# Designing a minibinder against SecA

A glycine with no side chain to shield its backbone sits between a lysine and an arginine on the surface of our target, a sequence from the preprotein translocase subunit SecA of Bacillaceae.

Target sequence: MNVVHFYENKTSLLNQLLVRIPAIDDNIHIKGRKAKVVEIIQVDDHKYHVNVIFEKITKKQPLTKDLGKKKR

Starting minibinder, 94 residues: SLEMIAARYERIFRRILERLAKANGITVKTFTITPEPYEDPDPDMPYDHYFEVKGKLKRGNLEVPVAPEEGPFTLELIRAYSAMLVNEFLEAAQ

Predicted structure:
Amino acid sequence: MNVVHFYENKTSLLNQLLVRIPAIDDNIHIKGRKAKVVEIIQVDDHKYHVNVIFEKITKKQPLTKDLGKKKR
Amino acid sequence: SLEMIAARYERIFRRILERLAKANGITVKTFTITPEPYEDPDPDMPYDHYFEVKGKLKRGNLEVPVAPEEGPFTLELIRAYSAMLVNEFLEAAQ
Repeated sequence: MNVVHFYENKTSLLNQLLVRIPAIDDNIHIKGRKAKVVEIIQVDDHKYHVNVIFEKITKKQPLTKDLGKKKR
Repeated sequence: SLEMIAARYERIFRRILERLAKANGITVKTFTITPEPYEDPDPDMPYDHYFEVKGKLKRGNLEVPVAPEEGPFTLELIRAYSAMLVNEFLEAAQ
């Protein structure tokens, strides 16, 4: 069991207990956001720092151009 | 409901964490667990929500925030995370 500290750049995101350490280029979810593992540093026998970058979310609610459509 | 599940996790997790923290003179502050939707759900994922854990551990002048962990939680996981959180606090205190 390993303690994994997740960071975005120098900002701490969360700490998890994991049996397996993520690999570089893995895609994971952190706080419901998709992120990619870009760096892994072992700081102790059972402790790792993992840096991620978040996928940019460019979502805009469409304006009311689709009038007449109802939620199912 | 997710709110009822989160409330159960919060009650159990807080109790176990408080007991372990108290043995080390640590106070648990503002501990909550809430269900949160994924901001960008992936259709390949089996679920579209997580459980956000928030709180702080305090002893004297040292305060350390509880980093959010994602559920679902078993009793074994809650015990392991509680031990981890207290140990991380003690390491920060040196």

Every structure and effect described here comes from computation, so treat each as plausible but untested. All substitutions are in the binder. Each mutant is built on and compared with the baseline, the best design so far. At first this is the starting design, which has no reliable placement on the target.

## E39K and D42Y

Problem: Two acidic loop residues, neither with known contacts, become lysine and tyrosine. How does predicted binding respond?

Solution: It stays about the same, and the baseline stands. The mutant also lacks a reliable placement, so no contacts can explain the result.

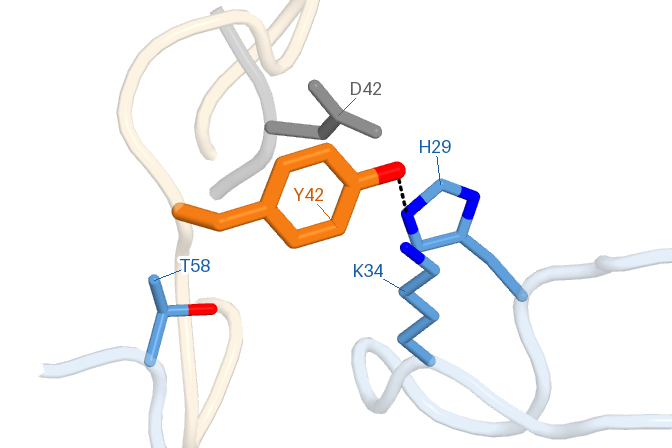
D42Y is shown with the old side chain in gray, the new one in orange, and target H29, K34 and T58 in blue. In every panel, a dashed line is a polar contact in that particular model; the discussion ignores those that don't recur across predictions.

## Y38N and Y50Q

Problem: Tyrosines in a loop (Y38) and the second strand (Y50), their partners unknown, become smaller amides. What follows?

Solution: The mutant is predicted to bind more weakly. Its position is uncertain; lost aromatic surface may matter, but neither substitution can be singled out.

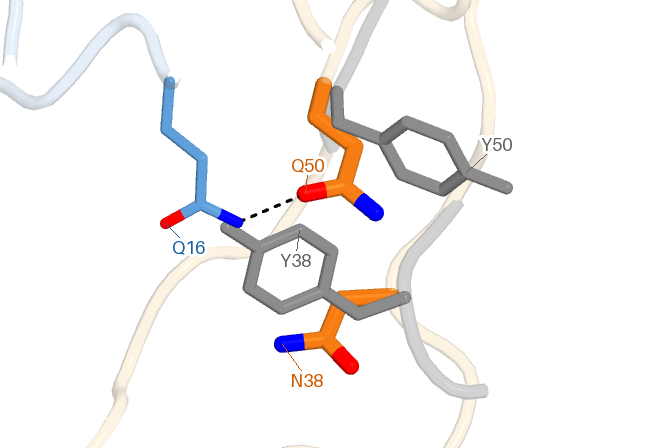
Y38N and Y50Q appear with target Q16, the old binder laid onto the new pose.

## Y38T and Y50D

Problem: What if the same tyrosines become threonine and negatively charged aspartate?

Solution: This pair is also expected to hurt, again without a dependable pose. The two results suggest that at least one tyrosine is useful for binding or folding.

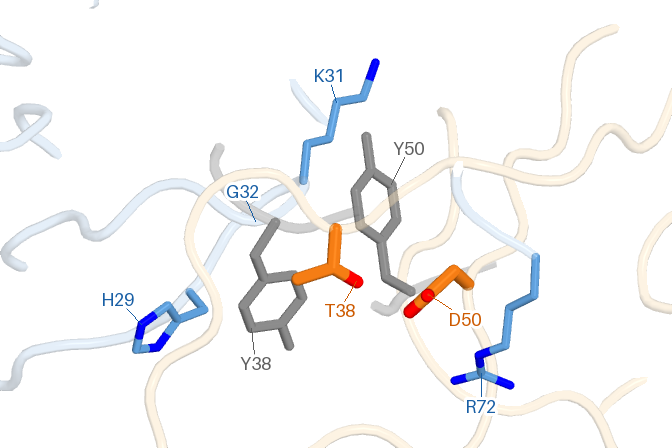
Y38T and Y50D are drawn with target H29, K31, G32 and R72.

## E69T

Problem: E69, in the third strand, has no assignable contacts. Does threonine, which generally suits strands, make a difference?

Solution: Predicted binding is essentially unchanged. T69 hydrogen-bonds to the backbone of target N15, but this brings no overall advantage and is not carried forward.

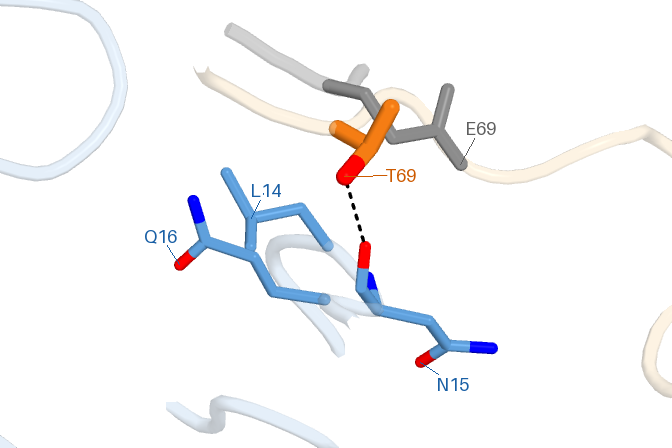
E69T is shown with target L14, N15 and Q16.

## M84Q

Problem: M84, in the second helix, has no established partner. How does a polar side chain of similar length fare?

Solution: It ties with the baseline, which stays. The complex remains too uncertain to show why.

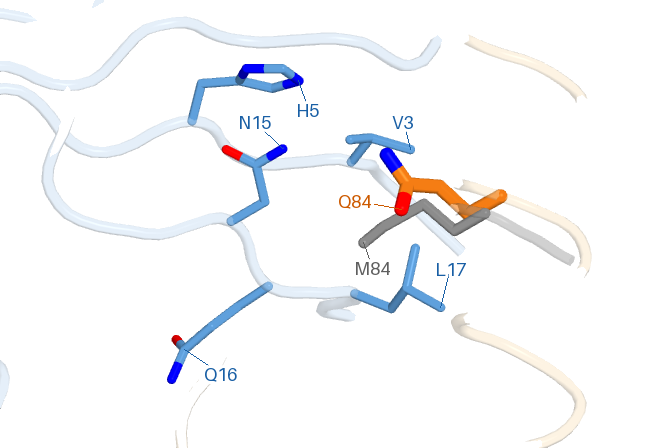
M84Q appears with target V3, H5, N15, Q16 and L17.

## A80V

Problem: A80, also in the second helix and without known contacts, becomes bulkier valine. Does this help or hurt?

Solution: It is expected to hurt. No trustworthy pose emerges, though valine branches close to the backbone and may suit the helix less well than alanine.

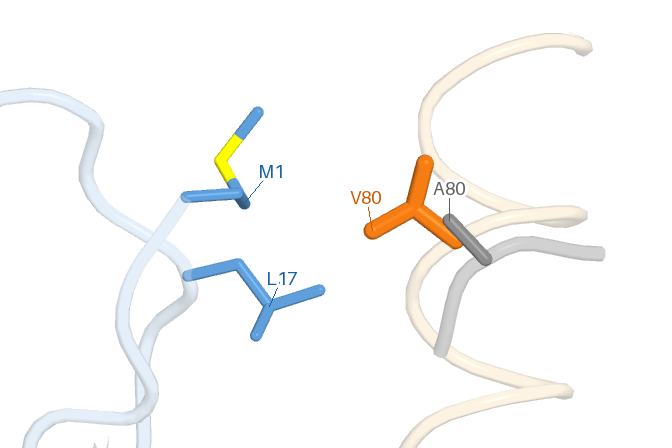
A80V is drawn with target M1 and L17.

## A67Y and M84V

Problem: A67 in the third strand gains an aromatic ring, while helical M84 shortens to valine. Neither has defined contacts beforehand. What is the effect?

Solution: The mutant is expected to bind about as well as the baseline and is set aside. Its placement is unresolved, and the two effects cannot be separated.

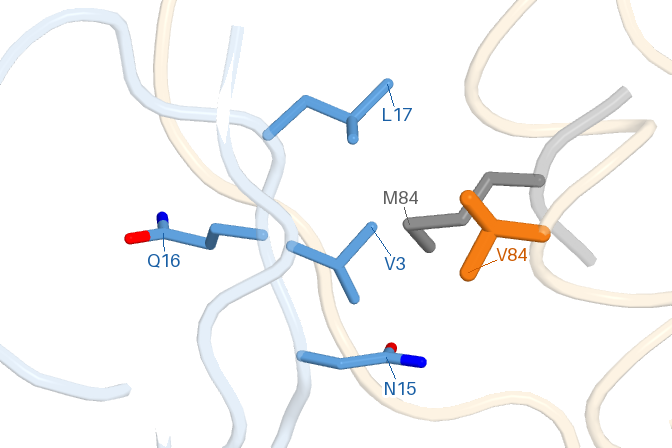
M84V is shown with target V3, N15, Q16 and L17.

## E69Q

Problem: Strand residue E69, its partners undefined, keeps its shape but loses its charge. Does that matter?

Solution: There is little change by the score, so E69 stays. Q69 only grazes target N15 and Q16. As with threonine, the charge seems dispensable in this baseline.

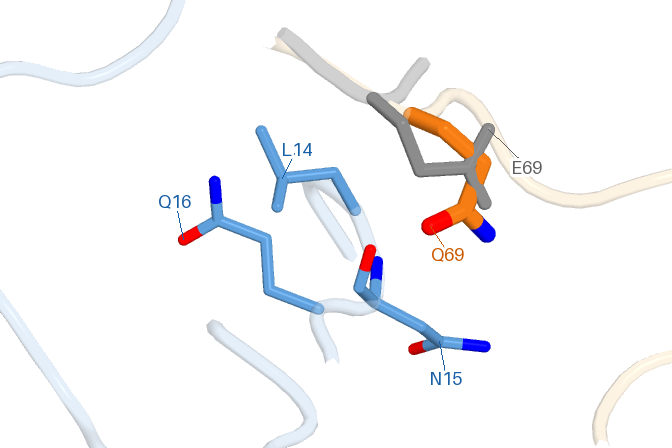
E69Q appears with target L14, N15 and Q16.

## Y81M

Problem: Y81 lies in the second helix, with no contacts established. What happens with flexible, nonpolar methionine?

Solution: Predicted binding holds level, and tyrosine stays. M81 rests against target L17, a reasonable hydrophobic pairing that yields no clear gain.

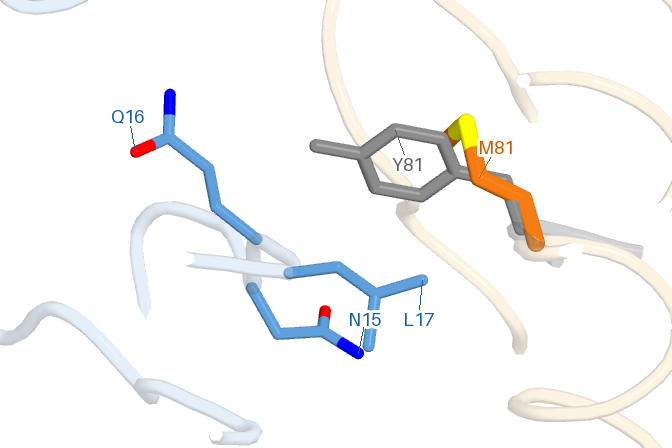
Y81M is drawn with target N15, Q16 and L17.

## P68Q and Y81E

Problem: P68 in the third strand becomes glutamine, and Y81 becomes glutamate. With no earlier contacts to go on, what do you expect?

Solution: The mutant is inferior by the score and cannot be placed reliably. Since methionine is tolerated at 81, a charge there may be unwelcome, but P68Q could equally be responsible.

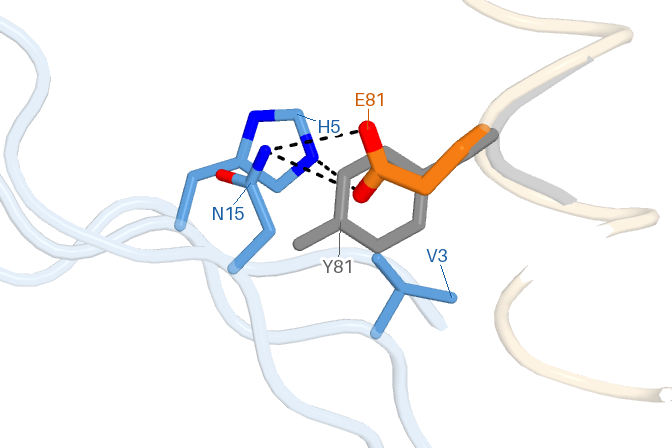
Y81E appears with target V3, H5 and N15, the old binder laid onto the new pose.

## Y50Q and E88A

Problem: Strand residue Y50 becomes glutamine, while E88 in the second helix shrinks to alanine. Neither has a known partner. How does the pair fare?

Solution: Predicted binding is weaker, with no clear pose. Every mutant lacking Y50 has fallen behind, which hints at its value, although each carries another substitution.

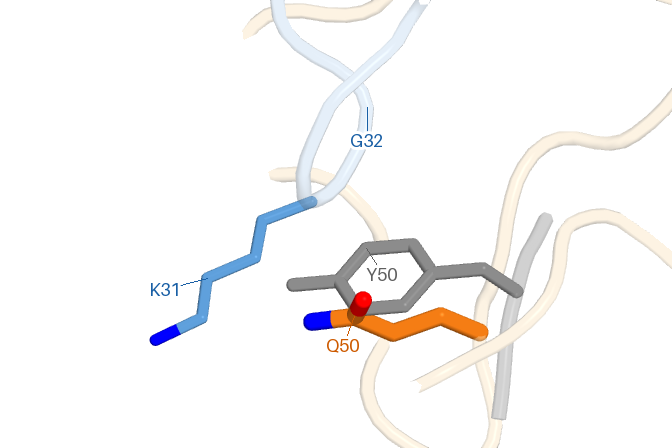
Y50Q is shown with target K31 and G32.

## Y38N and M84Y

Problem: The loop loses a tyrosine at 38 and the helix gains one at 84, both positions without defined contacts. What does this trade do?

Solution: It gives what is expected to be a weaker binder, still of uncertain placement. Losing Y38 is a recurring suspect, but M84Y cannot be cleared.

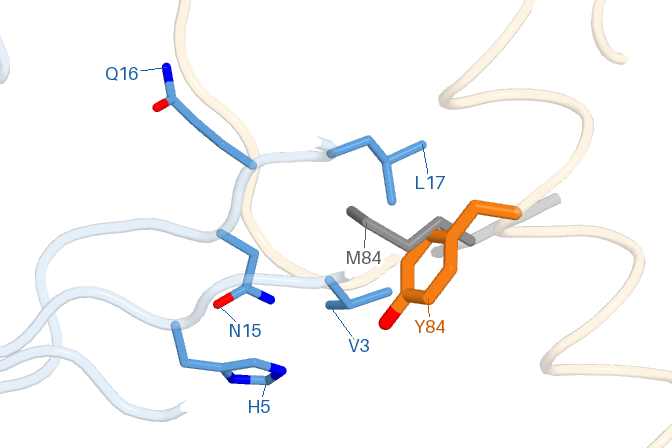
M84Y is drawn with target V3, H5, N15, Q16 and L17.

## E39L

Problem: Loop residue E39, with no assignable contacts, becomes hydrophobic leucine. What is the outcome?

Solution: The mutant is predicted to bind more tightly and becomes the baseline. L39 lies against target R33, and its backbone hydrogen-bonds to the backbone of target G32. Leucine may suit the nonpolar stem of arginine and help settle the loop against the glycine. Simply removing the acid may not be enough, since E39K, albeit paired with D42Y, brings no gain.

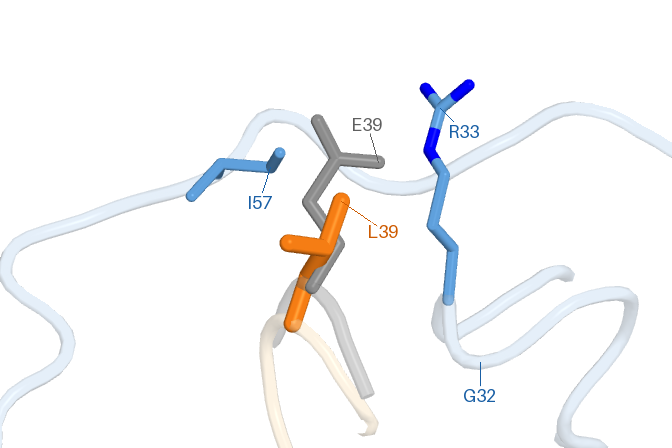
E39L appears with target G32, R33 and I57, the old binder laid onto the new pose.

## D40E and P68F

Problem: Loop residue D40 touches target R33 and K34, hydrogen-bonds through its backbone to target H29, and bonds to the backbone of target K34. It also lies near the like-charged target E55. Strand residue P68 just brushes target N15. What do glutamate at 40 and phenylalanine at 68 do?

Solution: Predicted binding is far stronger, and both substitutions join E39L in the baseline. The binder shifts. E40 retains both hydrogen bonds and the contact with target R33, adds a backbone-to-backbone bond with target G32, and no longer packs against target K34 or sits close to target E55. Binder Y50 gains a hydrogen bond to the backbone of target G32, while F68 only skims target L14 and N15.

The longer acid may let the loop seat better with less repulsion. However, removing proline could also relax the strand, so neither substitution earns sole credit.

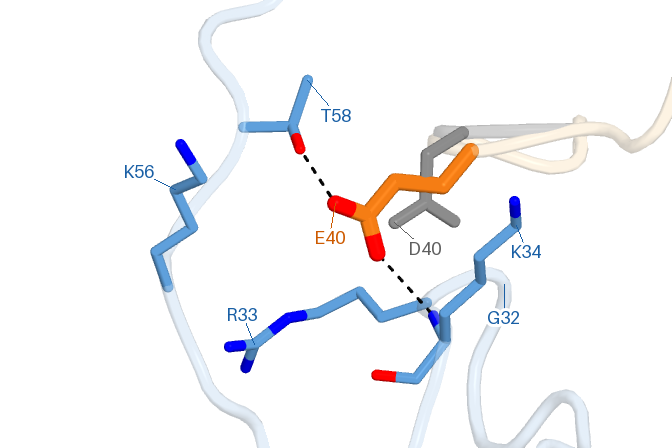
D40E appears with target G32, R33, K34, K56 and T58, the old binder laid onto the new pose.

## K56V

Problem: Binder K56, in the second strand, makes no lasting contact with the target. Does valine change anything?

Solution: Yes, it is expected to hurt, so lysine stays. V56 makes no lasting contact either, leaving the loss unexplained by the interface.

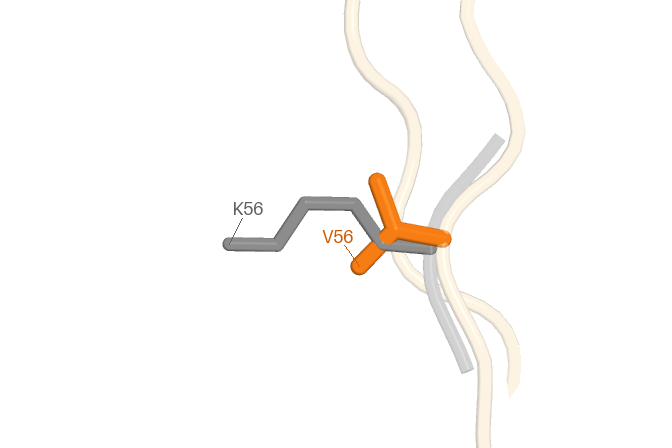
K56V is shown with no target residue close enough to draw.

## P43E

Problem: Loop residue P43 has no persistent partner on the target. What comes of exchanging its rigid ring for an acid?

Solution: Predicted binding barely moves, and proline stays. E43 finds no steady partner either, which probably explains the indifference.

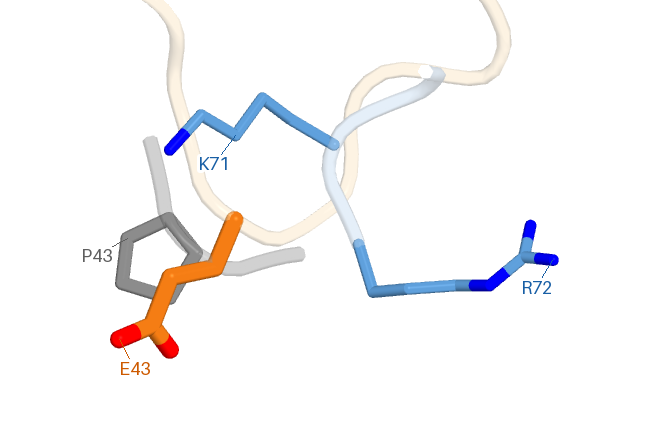
P43E is drawn with target K71 and R72.

## A67D

Problem: A67, in the third strand, nestles against target L14 and shares a backbone hydrogen bond with target N15. How does aspartate fare here?

Solution: The mutant is predicted to bind far more weakly. Both contacts vanish as the binder shifts. D67 forms a salt bridge with target K31, which now also touches binder E69 and lies near the like-charged binder K54. A charge probably fits poorly against leucine, and the salt bridge apparently cannot repay the lost strand pairing.

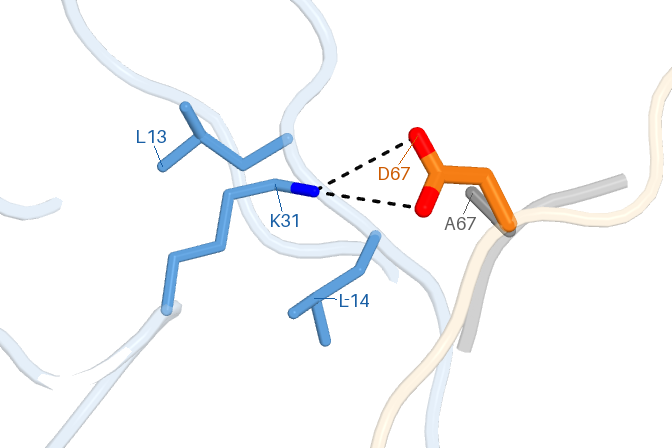
A67D is shown with target L13, L14 and K31.

## A67V and T74S

Problem: A67, with its contacts to target L14 and N15, becomes valine. Loop residue T74, which has no steady contact, becomes serine. What results?

Solution: The mutant matches the baseline by the score and is not adopted. V67 preserves both contacts, although binder L39 loses its packing against target R33. A small nonpolar side chain seems sufficient at 67.

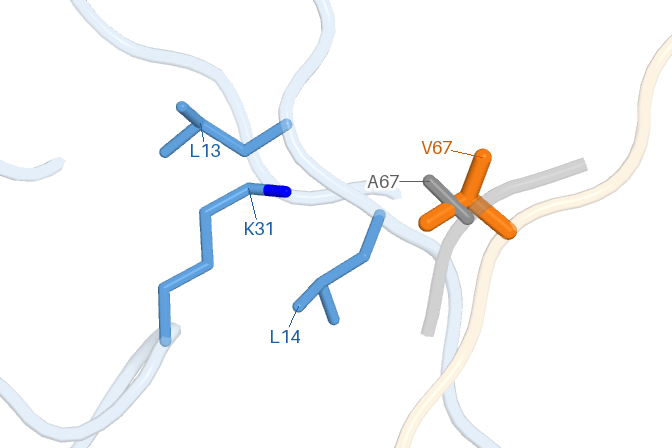
A67V appears with target L13, L14 and K31.

## E40S

Problem: Loop residue E40 hydrogen-bonds with target H29, G32 and K34 and leans on target R33. What does a short serine do?

Solution: Predicted binding is weaker, so glutamate stays. S40 keeps its backbone bonds to target H29 and G32 and touches target R33 and K34, but the bond to the K34 backbone is gone. Both aspartate and glutamate make that bond, so serine may lack the reach.

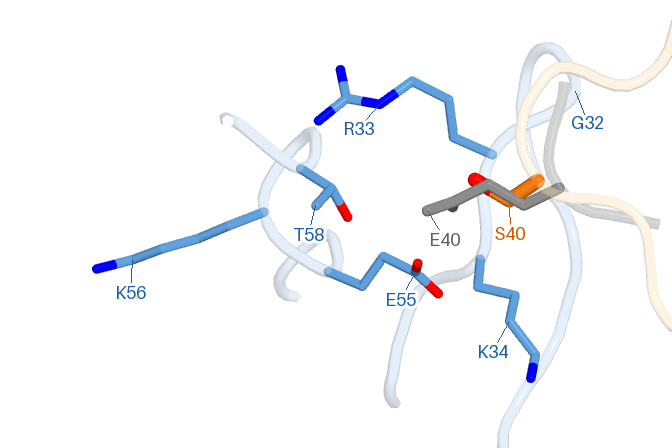
E40S is drawn with target G32, R33, K34 and E55, among others.

## What the target wants

The best design carries E39L, D40E and P68F. It is predicted to bind far more tightly than the start, with a confidently modelled interface.

Final sequence: SLEMIAARYERIFRRILERLAKANGITVKTFTITPEPYLEPDPDMPYDHYFEVKGKLKRGNLEVPVAFEEGPFTLELIRAYSAMLVNEFLEAAQ

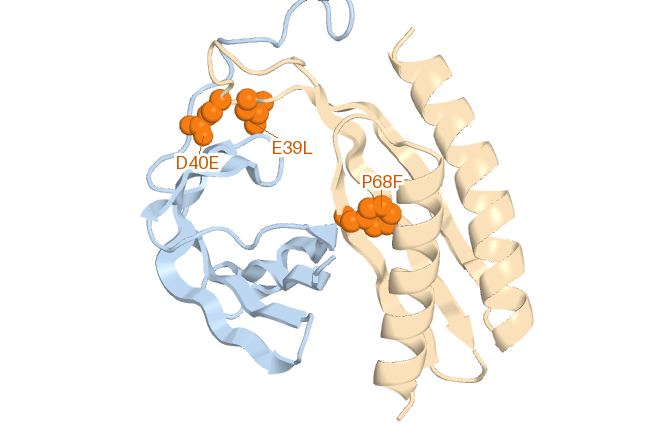
The final complex shows the target in pale blue, the binder in pale orange, and side chains that differ from the start as orange spheres.

The predictions favor a binder loop that pairs its backbone with target G32, with leucine at 39 against target R33 and glutamate at 40 reaching the backbone of target K34. Tyrosines flank this contact: binder Y38 meets target H29 and G32, while binder Y50 packs against and hydrogen-bonds to target K31 and G32. Binder D42 adds a salt bridge to target K34.

Along the third strand, they favor a small nonpolar residue at 67 beside target L14, keeping the backbone bond to target N15. Binder E69 touches target L14 and I30; the separate contribution of binder F68 is unknown. In the binder's second helix, Y81 and M84 cover target L17, and E88 and E91 form salt bridges with target K47, though no mutant isolates the value of those bridges.

The predictions argue against aspartate at 67, serine at 40, and valine at 56 or 80. More tentatively, they disfavor a charge at 81 and the loss of the tyrosines at 38 and 50.